# Nanobody mutations against a thioester reductase domain-containing protein

The target is a thioester reductase (TE) domain-containing protein from Actinomycetota, possibly just one domain of it.

Target sequence: MIAEALAGKRVAVTGATGFLGTALVERLLRSVPDCELVLLVRPGRRASAADRARREIFRNDCFDRLRSEVGDRFDAEVERRVRVVAGDVAVDGLGLGDEDRPLFASADVVVHSGGRELRLARRHRSRGQSPRSGAGGRPAS

Starting nanobody: EVQLVESGGGLVQAGESLRLSCAASGSDDEFLLMGWYRQPPGKQREGVAAITDTGIKNYAESVKGRFAISKANAKNTVYLQMNSLRPEDTAVYYCKVLVGTKGYWGQGTQVTVSS

Computed backbone of the complex, before any changes:
């Protein structure tokens, strides 16, 4: 039933590196043939969003069964079906760059699997950059 | 309107077991994911275990080999069998489900593990 509804669709997933989101990505790849996934992943301090997805999602143990079933084709299947975009659900407009925003916006379905609300189009409220240097790293409220 | 009812929490001694239950109701849509988070005292909520509607499971490293998640398909109910409990497992345990495109949280059930 879910496979029929999403077959051939583009599915955007937020929170994909989160606990439930990783399991959701495995479920979609296993059960919904020909769906394309667009994963919103926050980059790390030293790692791109793509690097984080590779290490934190696709090397997760919940993929062990799928890797075994697909065998040598696993990496190629992930490359074929998954697009990773750098962004952050806590940032207005999801922090998407100009090249990624059309891709994410083209999704037929968006699944928010993280614990935080999506924040879209709140430019004035989102201008809280870090305090000027010398502030001691106090977190913004 | 999705409703989640957690049960099975309580006070136990280290080394003992508990089984948590979460029954989900109030939606015609498929429950894609069901799982458990926990919030230890004074700490942020963290993931514990999740299961998909097809039975694929994900566990936090700290509970692998001790905790087992399962579901009863006909009842939209997820279970967490917690064995070999440790004081650091003390937390409020929350059920979370993903229905359609939305996540829903349960009210939480307290688990306290004494030495």

The site includes a helical surface of hydrophobic residues (F19, L20, A23 and L24) and charged ones (E26, R27 and R30). Around it lie the target's N-terminus, a helical segment bearing D61 and C62, and a strand from V109 to H112 that leads into a loop from S113 to L120.

All structures and binding effects described here are computed, and none has been measured. Numbering is sequential along each chain and follows no antibody scheme. Each mutant is built on the incumbent, the best nanobody so far.

## 1. I56->Q

I56->Q in CDR2 is predicted to be harmful. The isoleucine rests against target E26 and C62, whereas the mutant cannot be placed reliably. Glutamine may be a poor substitute for that compact, nonpolar surface.

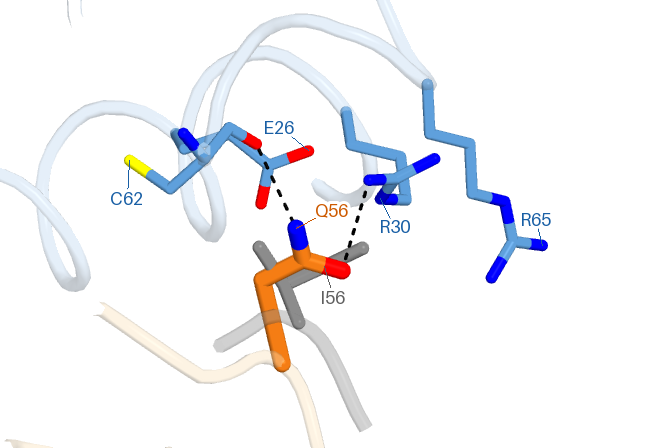
I56->Q near target E26 and C62, with the old side chain in gray, the new one in orange and target residues in blue. Dashes in these pictures mark polar contacts in a single prediction; the text counts only contacts that most of the models share.

## 2. T52->V

With T52->V in CDR2, predicted affinity falls. Threonine contacts target A23 and R27, and the mutant's binding geometry is uncertain. Valine has nearly the same shape but replaces a hydroxyl with a methyl, which suggests that polarity matters here.

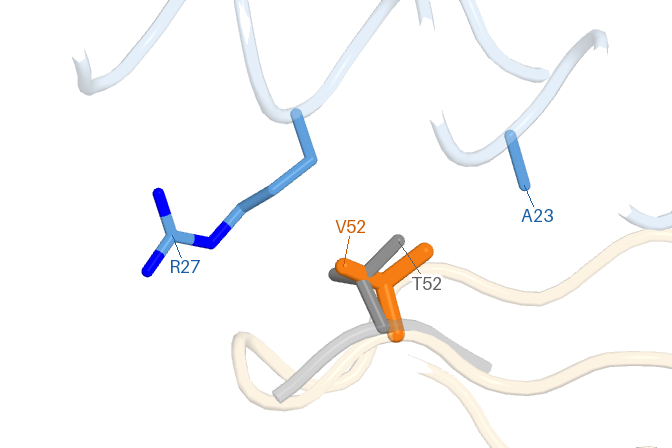
T52->V beside target A23 and R27.

## 3. L33->Y

The CDR1 mutation L33->Y ranks worse than the incumbent. Leucine sits on the hydrophobic patch of target L20, A23 and L24. No dependable pose emerges for tyrosine, whose rigid ring and hydroxyl may be too bulky or polar for that spot.

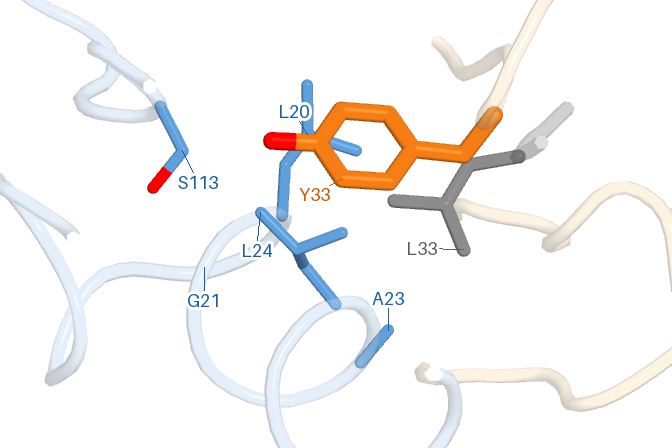
L33->Y with target L20, A23, L24 and S113.

## 4. L98->R

L98->R in CDR3 is expected to hurt. Leucine bridges target L24 in the helix and V111 in the strand. The mutant's contacts are unresolved, but putting a long, charged side chain between nonpolar groups probably carries a desolvation cost.

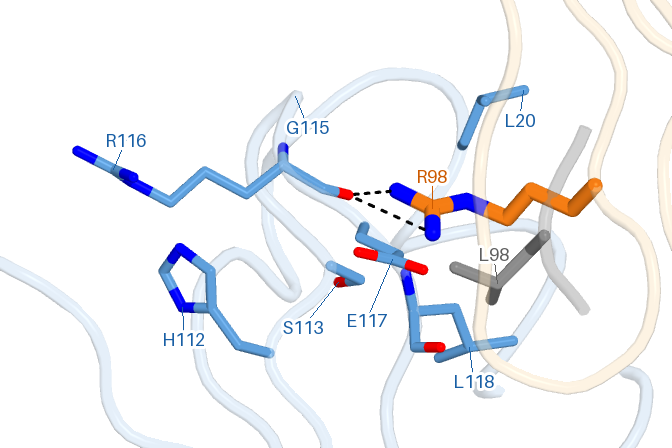
L98->R with target L20, H112, S113 and E117.

## 5. L33->R

Predicted affinity falls with L33->R. The leucine's contacts with target L20, A23 and L24 give way to an uncertain pose. None of those side chains can compensate for arginine's charge, so this result, like the one for tyrosine, points to a need for an aliphatic residue.

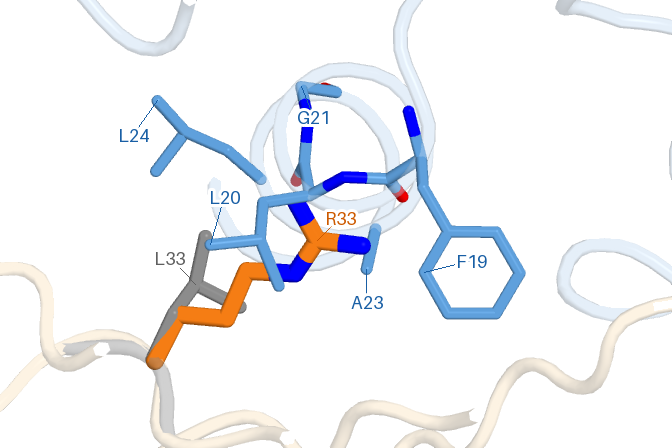
L33->R laid onto the incumbent's pose, with target F19, L20, A23 and L24.

## 6. L98->A

The L98->A mutant ranks worse. It has no well-defined placement, and a methyl group is probably too short to span target L24 and V111 as leucine does. Being nonpolar appears insufficient without enough reach.

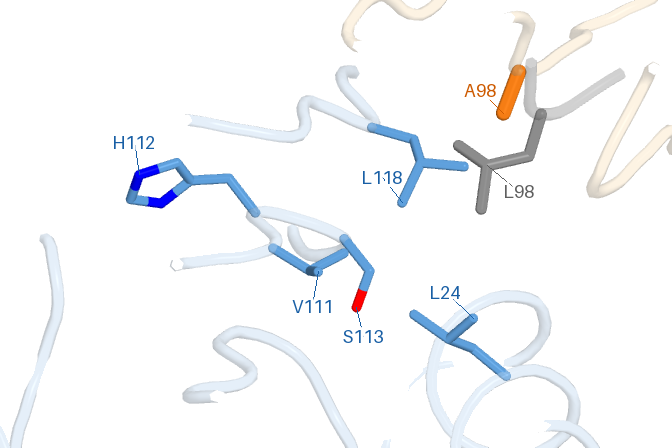
L98->A with target L24, V111, H112 and S113.

## 7. I56->R

I56->R is predicted to be harmful. Isoleucine touches target E26 and C62, so an arginine might in principle pair with the glutamate, but no trustworthy pose supports this. Together with the glutamine result, it suggests that the starting design prefers a nonpolar side chain here.

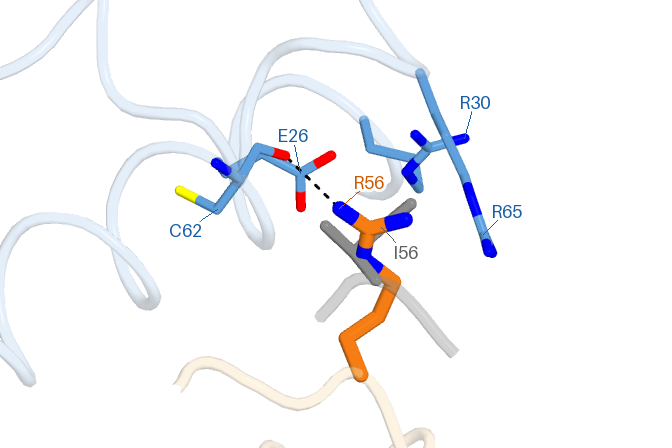
I56->R among target E26, R30, C62 and R65.

## 8. Y59->R

Y59->R in CDR2 is predicted to be harmless but brings no clear gain, so the starting design remains the incumbent. Tyrosine only grazes target F19, and arginine does the same. The position is probably too peripheral for this change in chemistry to matter.

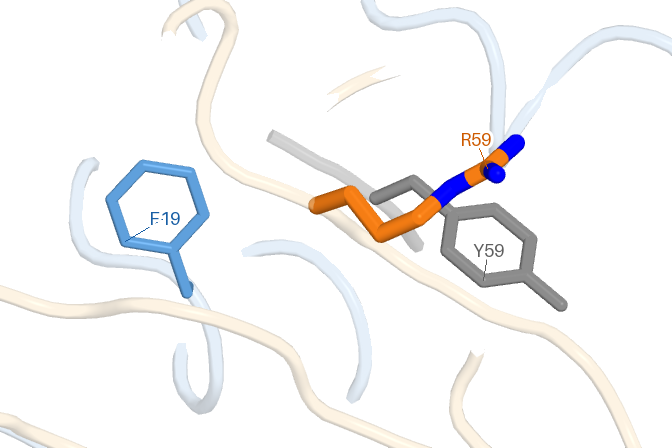
Y59->R near target F19.

## 9. A50->V

Predicted affinity rises with A50->V in CDR2, and this mutant becomes the incumbent. Alanine contacts target L20, while valine reaches both L20 and F19. Its extra methyl groups plausibly fill space against the hydrophobic helix.

The pose also shifts. Binder L98 meets target L118, and binder T101 lies against target L120 and forms a backbone hydrogen bond with it. Binder Y37, T52 and L98 lose their packing with target L20, A23 and L24, respectively. The benefit may therefore reflect the rearrangement as well as the local fit.

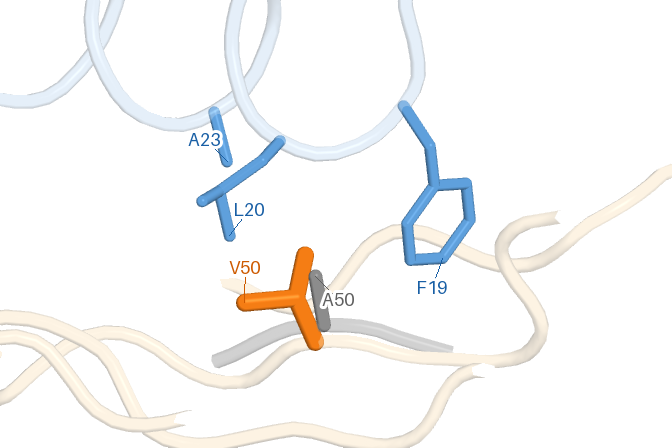
A50->V with target F19, L20 and A23.

## 10. T52->D

T52->D ranks far better and is carried forward alongside V50. In the incumbent, threonine only brushes target A23. Aspartate lies against target R27 and forms a salt bridge with R30, an attraction that seems to outweigh the like charge of nearby E26. Valine at this position could offer no such pairing.

As the nanobody resettles, its Y37 regains target L20 and hydrogen-bonds to that residue's backbone, and its V50 reaches target A23. Binder I56 leaves target E26 and C62, and binder N58 loses its hydrogen bond to the target F19 backbone. Those contacts appear dispensable in the new pose.

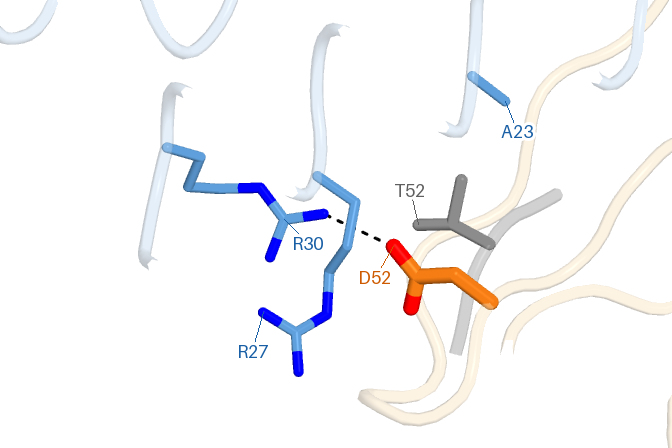
T52->D with target A23, R27 and R30.

## 11. L33->N

L33->N is expected to hurt badly. Leucine still covers target L20, A23 and L24 in the incumbent, and the mutant cannot be positioned with confidence. Asparagine is similar in size but polar, so excess bulk alone is unlikely to explain the losses at this position.

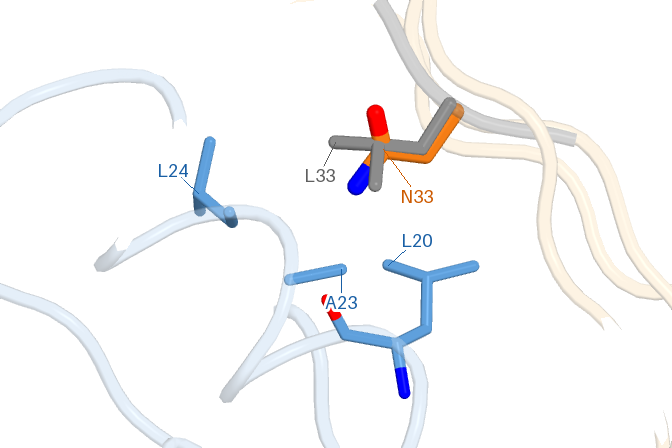
L33->N laid onto the incumbent's pose, with target L20, A23 and L24.

## 12. L98->M

With L98->M, predicted affinity falls sharply. Leucine contacts target L24 and V111 in the incumbent, while methionine meets L20 in a shifted pose. Binder G103 loses its backbone hydrogen bond with target H112, and binder I56 leaves target R30.

New contacts, including binder V50 with target L20 and binder N58 with target N60, do not make up the difference. A flexible, unbranched chain may hold CDR3 in place less well.

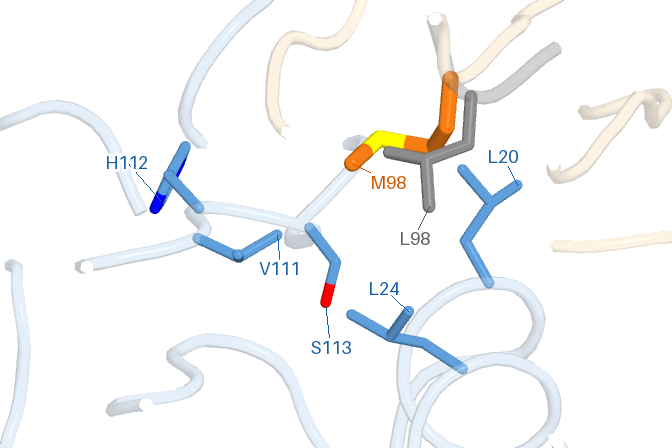
L98->M with target L20, L24, V111 and H112.

## 13. K96->N

The CDR3 mutation K96->N leaves predicted affinity about unchanged, and the incumbent keeps K96. Lysine touches target L20 and hydrogen-bonds to the backbone of S113 and G114. In a shifted pose, asparagine retains only the L20 contact, suggesting that those hydrogen bonds add little net benefit.

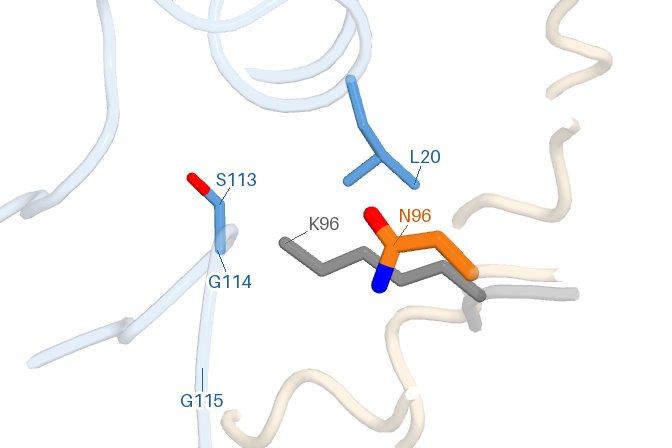
K96->N near target L20, S113, G114 and G115.

## 14. L98->F

L98->F ranks far worse. Phenylalanine keeps leucine's contact with target V111 and adds L20 and S113, but gives up L24. The pose moves, and although binder V50 and N58 gain contacts, binder T101 and G103 lose their backbone hydrogen bonds with target H112. Binder I56 again leaves target R30. The ring may be too large to let CDR3 pair with the strand.

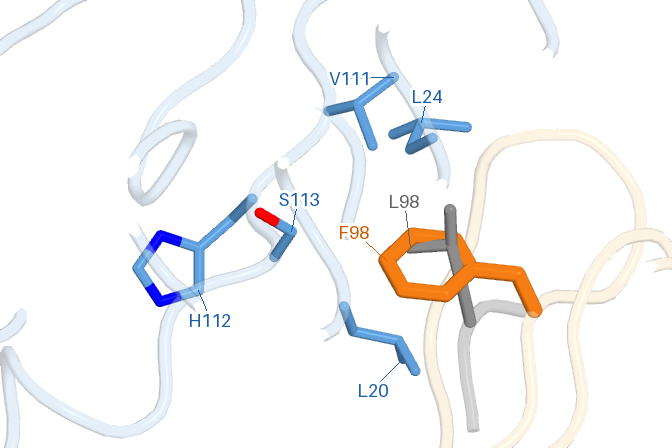
L98->F with target L20, L24, V111, H112 and S113.

## 15. L98->I

L98->I is predicted to be helpful and joins V50 and D52 in the incumbent. Isoleucine keeps target L24 and trades V111 for L20 and S113. Binder V50 gains contact with target L20, while binder D29 and G103 gain hydrogen bonds to the backbone of target M1 and R116, respectively.

Methionine and phenylalanine also reach target L20, so that contact alone cannot explain the gain. More likely, isoleucine's size and branching let it reach L20 without sacrificing L24 or the pairing with H112.

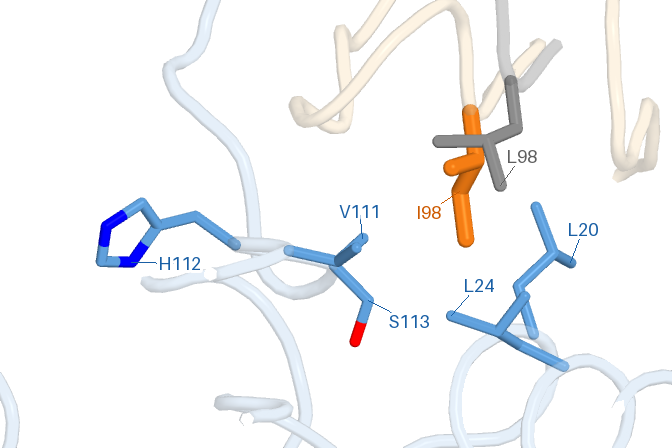
L98->I with target L20, L24, V111, H112 and S113.

## 16. L32->G

Predicted affinity falls steeply with L32->G in CDR1. Leucine rests on target A3, whereas glycine makes no lasting contact. The pose shifts, breaking the hydrogen bond from binder D29 to target M1 and the salt bridge from binder R45 to target E117. Lost packing and a looser loop may both contribute, even though binder D53 moves away from the like charge of target E4.

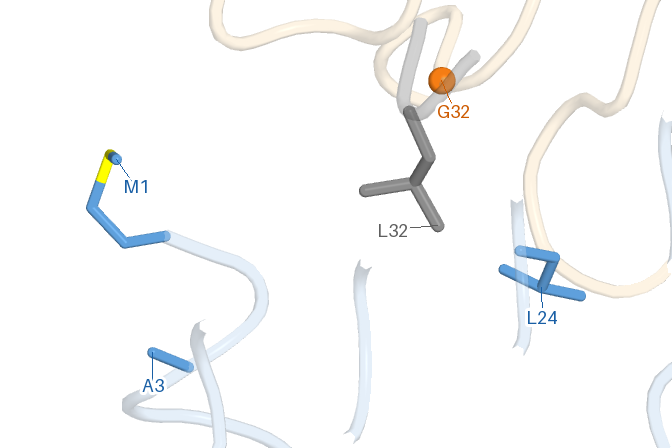
L32->G near target M1, A3 and L24.

## 17. N58->L

N58->L in CDR2 is predicted to be very harmful. Asparagine lies against target C62, while leucine meets F19 and N60 in an altered pose. Some packing appears elsewhere, but binder L32 leaves target A3, and binder D29 and Y37 lose their hydrogen bonds to the backbone of target M1 and F19. The new hydrophobic contact may draw the nanobody out of a better arrangement.

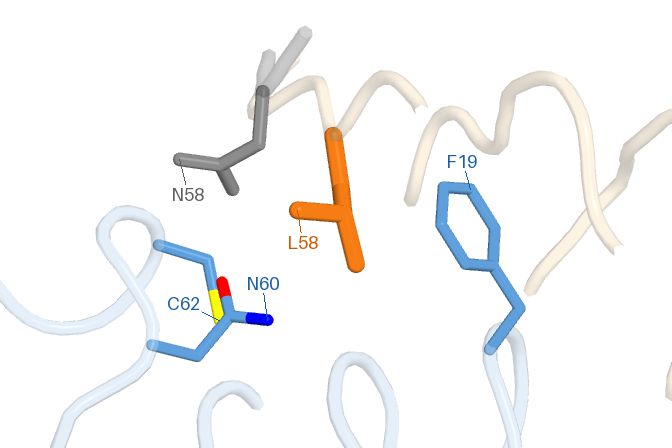
N58->L with target F19, N60 and C62.

## 18. D29->V

The CDR1 mutant D29->V ranks far worse. Aspartate hydrogen-bonds to the backbone of target M1, which valine's side chain cannot do, and valine finds no stable contact. Binder L32 moves from target A3 to I2 and L24, and binder R45 loses its salt bridge with target E117. The aspartate may help anchor CDR1 at the target's N-terminus.

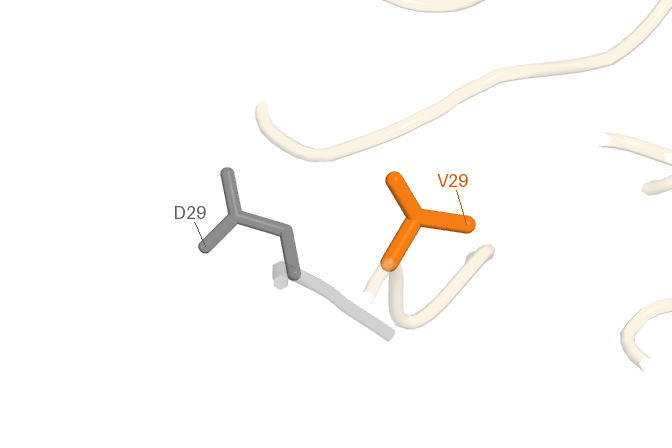
D29->V with the incumbent laid onto the mutant's pose and no target residue close enough to be drawn.

## The final design

The best design overall carries A50->V, T52->D and L98->I. It ranks far better than the starting nanobody, and its interface is predicted with confidence.

Final sequence: EVQLVESGGGLVQAGESLRLSCAASGSDDEFLLMGWYRQPPGKQREGVAVIDDTGIKNYAESVKGRFAISKANAKNTVYLQMNSLRPEDTAVYYCKVIVGTKGYWGQGTQVTVSS

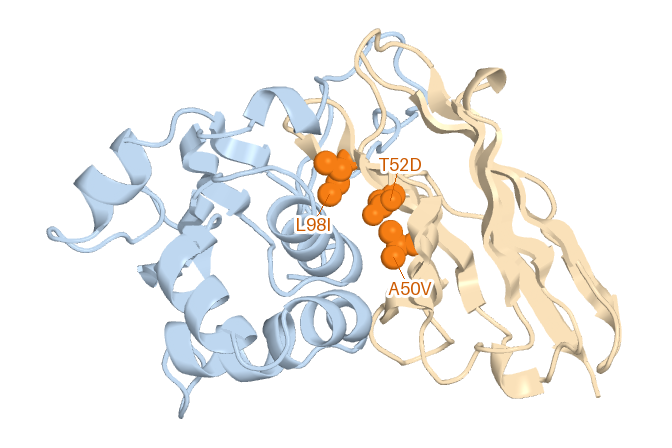
The final complex, with the target in pale blue, the nanobody in pale orange and the side chains from A50->V, T52->D and L98->I as orange spheres.

## What this target wants from a binder

The predictions favor branched aliphatic side chains over the target's F19, L20, A23 and L24, supplied by binder L33, V50 and I98, with framework Y37 alongside. At the charged edge of that patch they favor acidic residues: binder D52 pairs with target R30, and binder D53, which is not tested by mutation, pairs with target R27.

Around this core, the preferred model has the CDR3 backbone at T101 and G103 paired with target H112. It also keeps binder D29 and L32 at the target's N-terminus and binder N58 beside target C62. Binder positions 59 and 96 tolerate the substitutions tried.

The predictions argue against polar, charged or aromatic replacements at binder position 33, and against short, unbranched, aromatic or charged ones at 98. They also disfavor glycine at 32, hydrophobic replacements at 29, 52 and 58, and, at least in the starting pose, long polar side chains at 56. Extra hydrophobic contact is best avoided when it comes at the expense of the backbone pairing with target H112.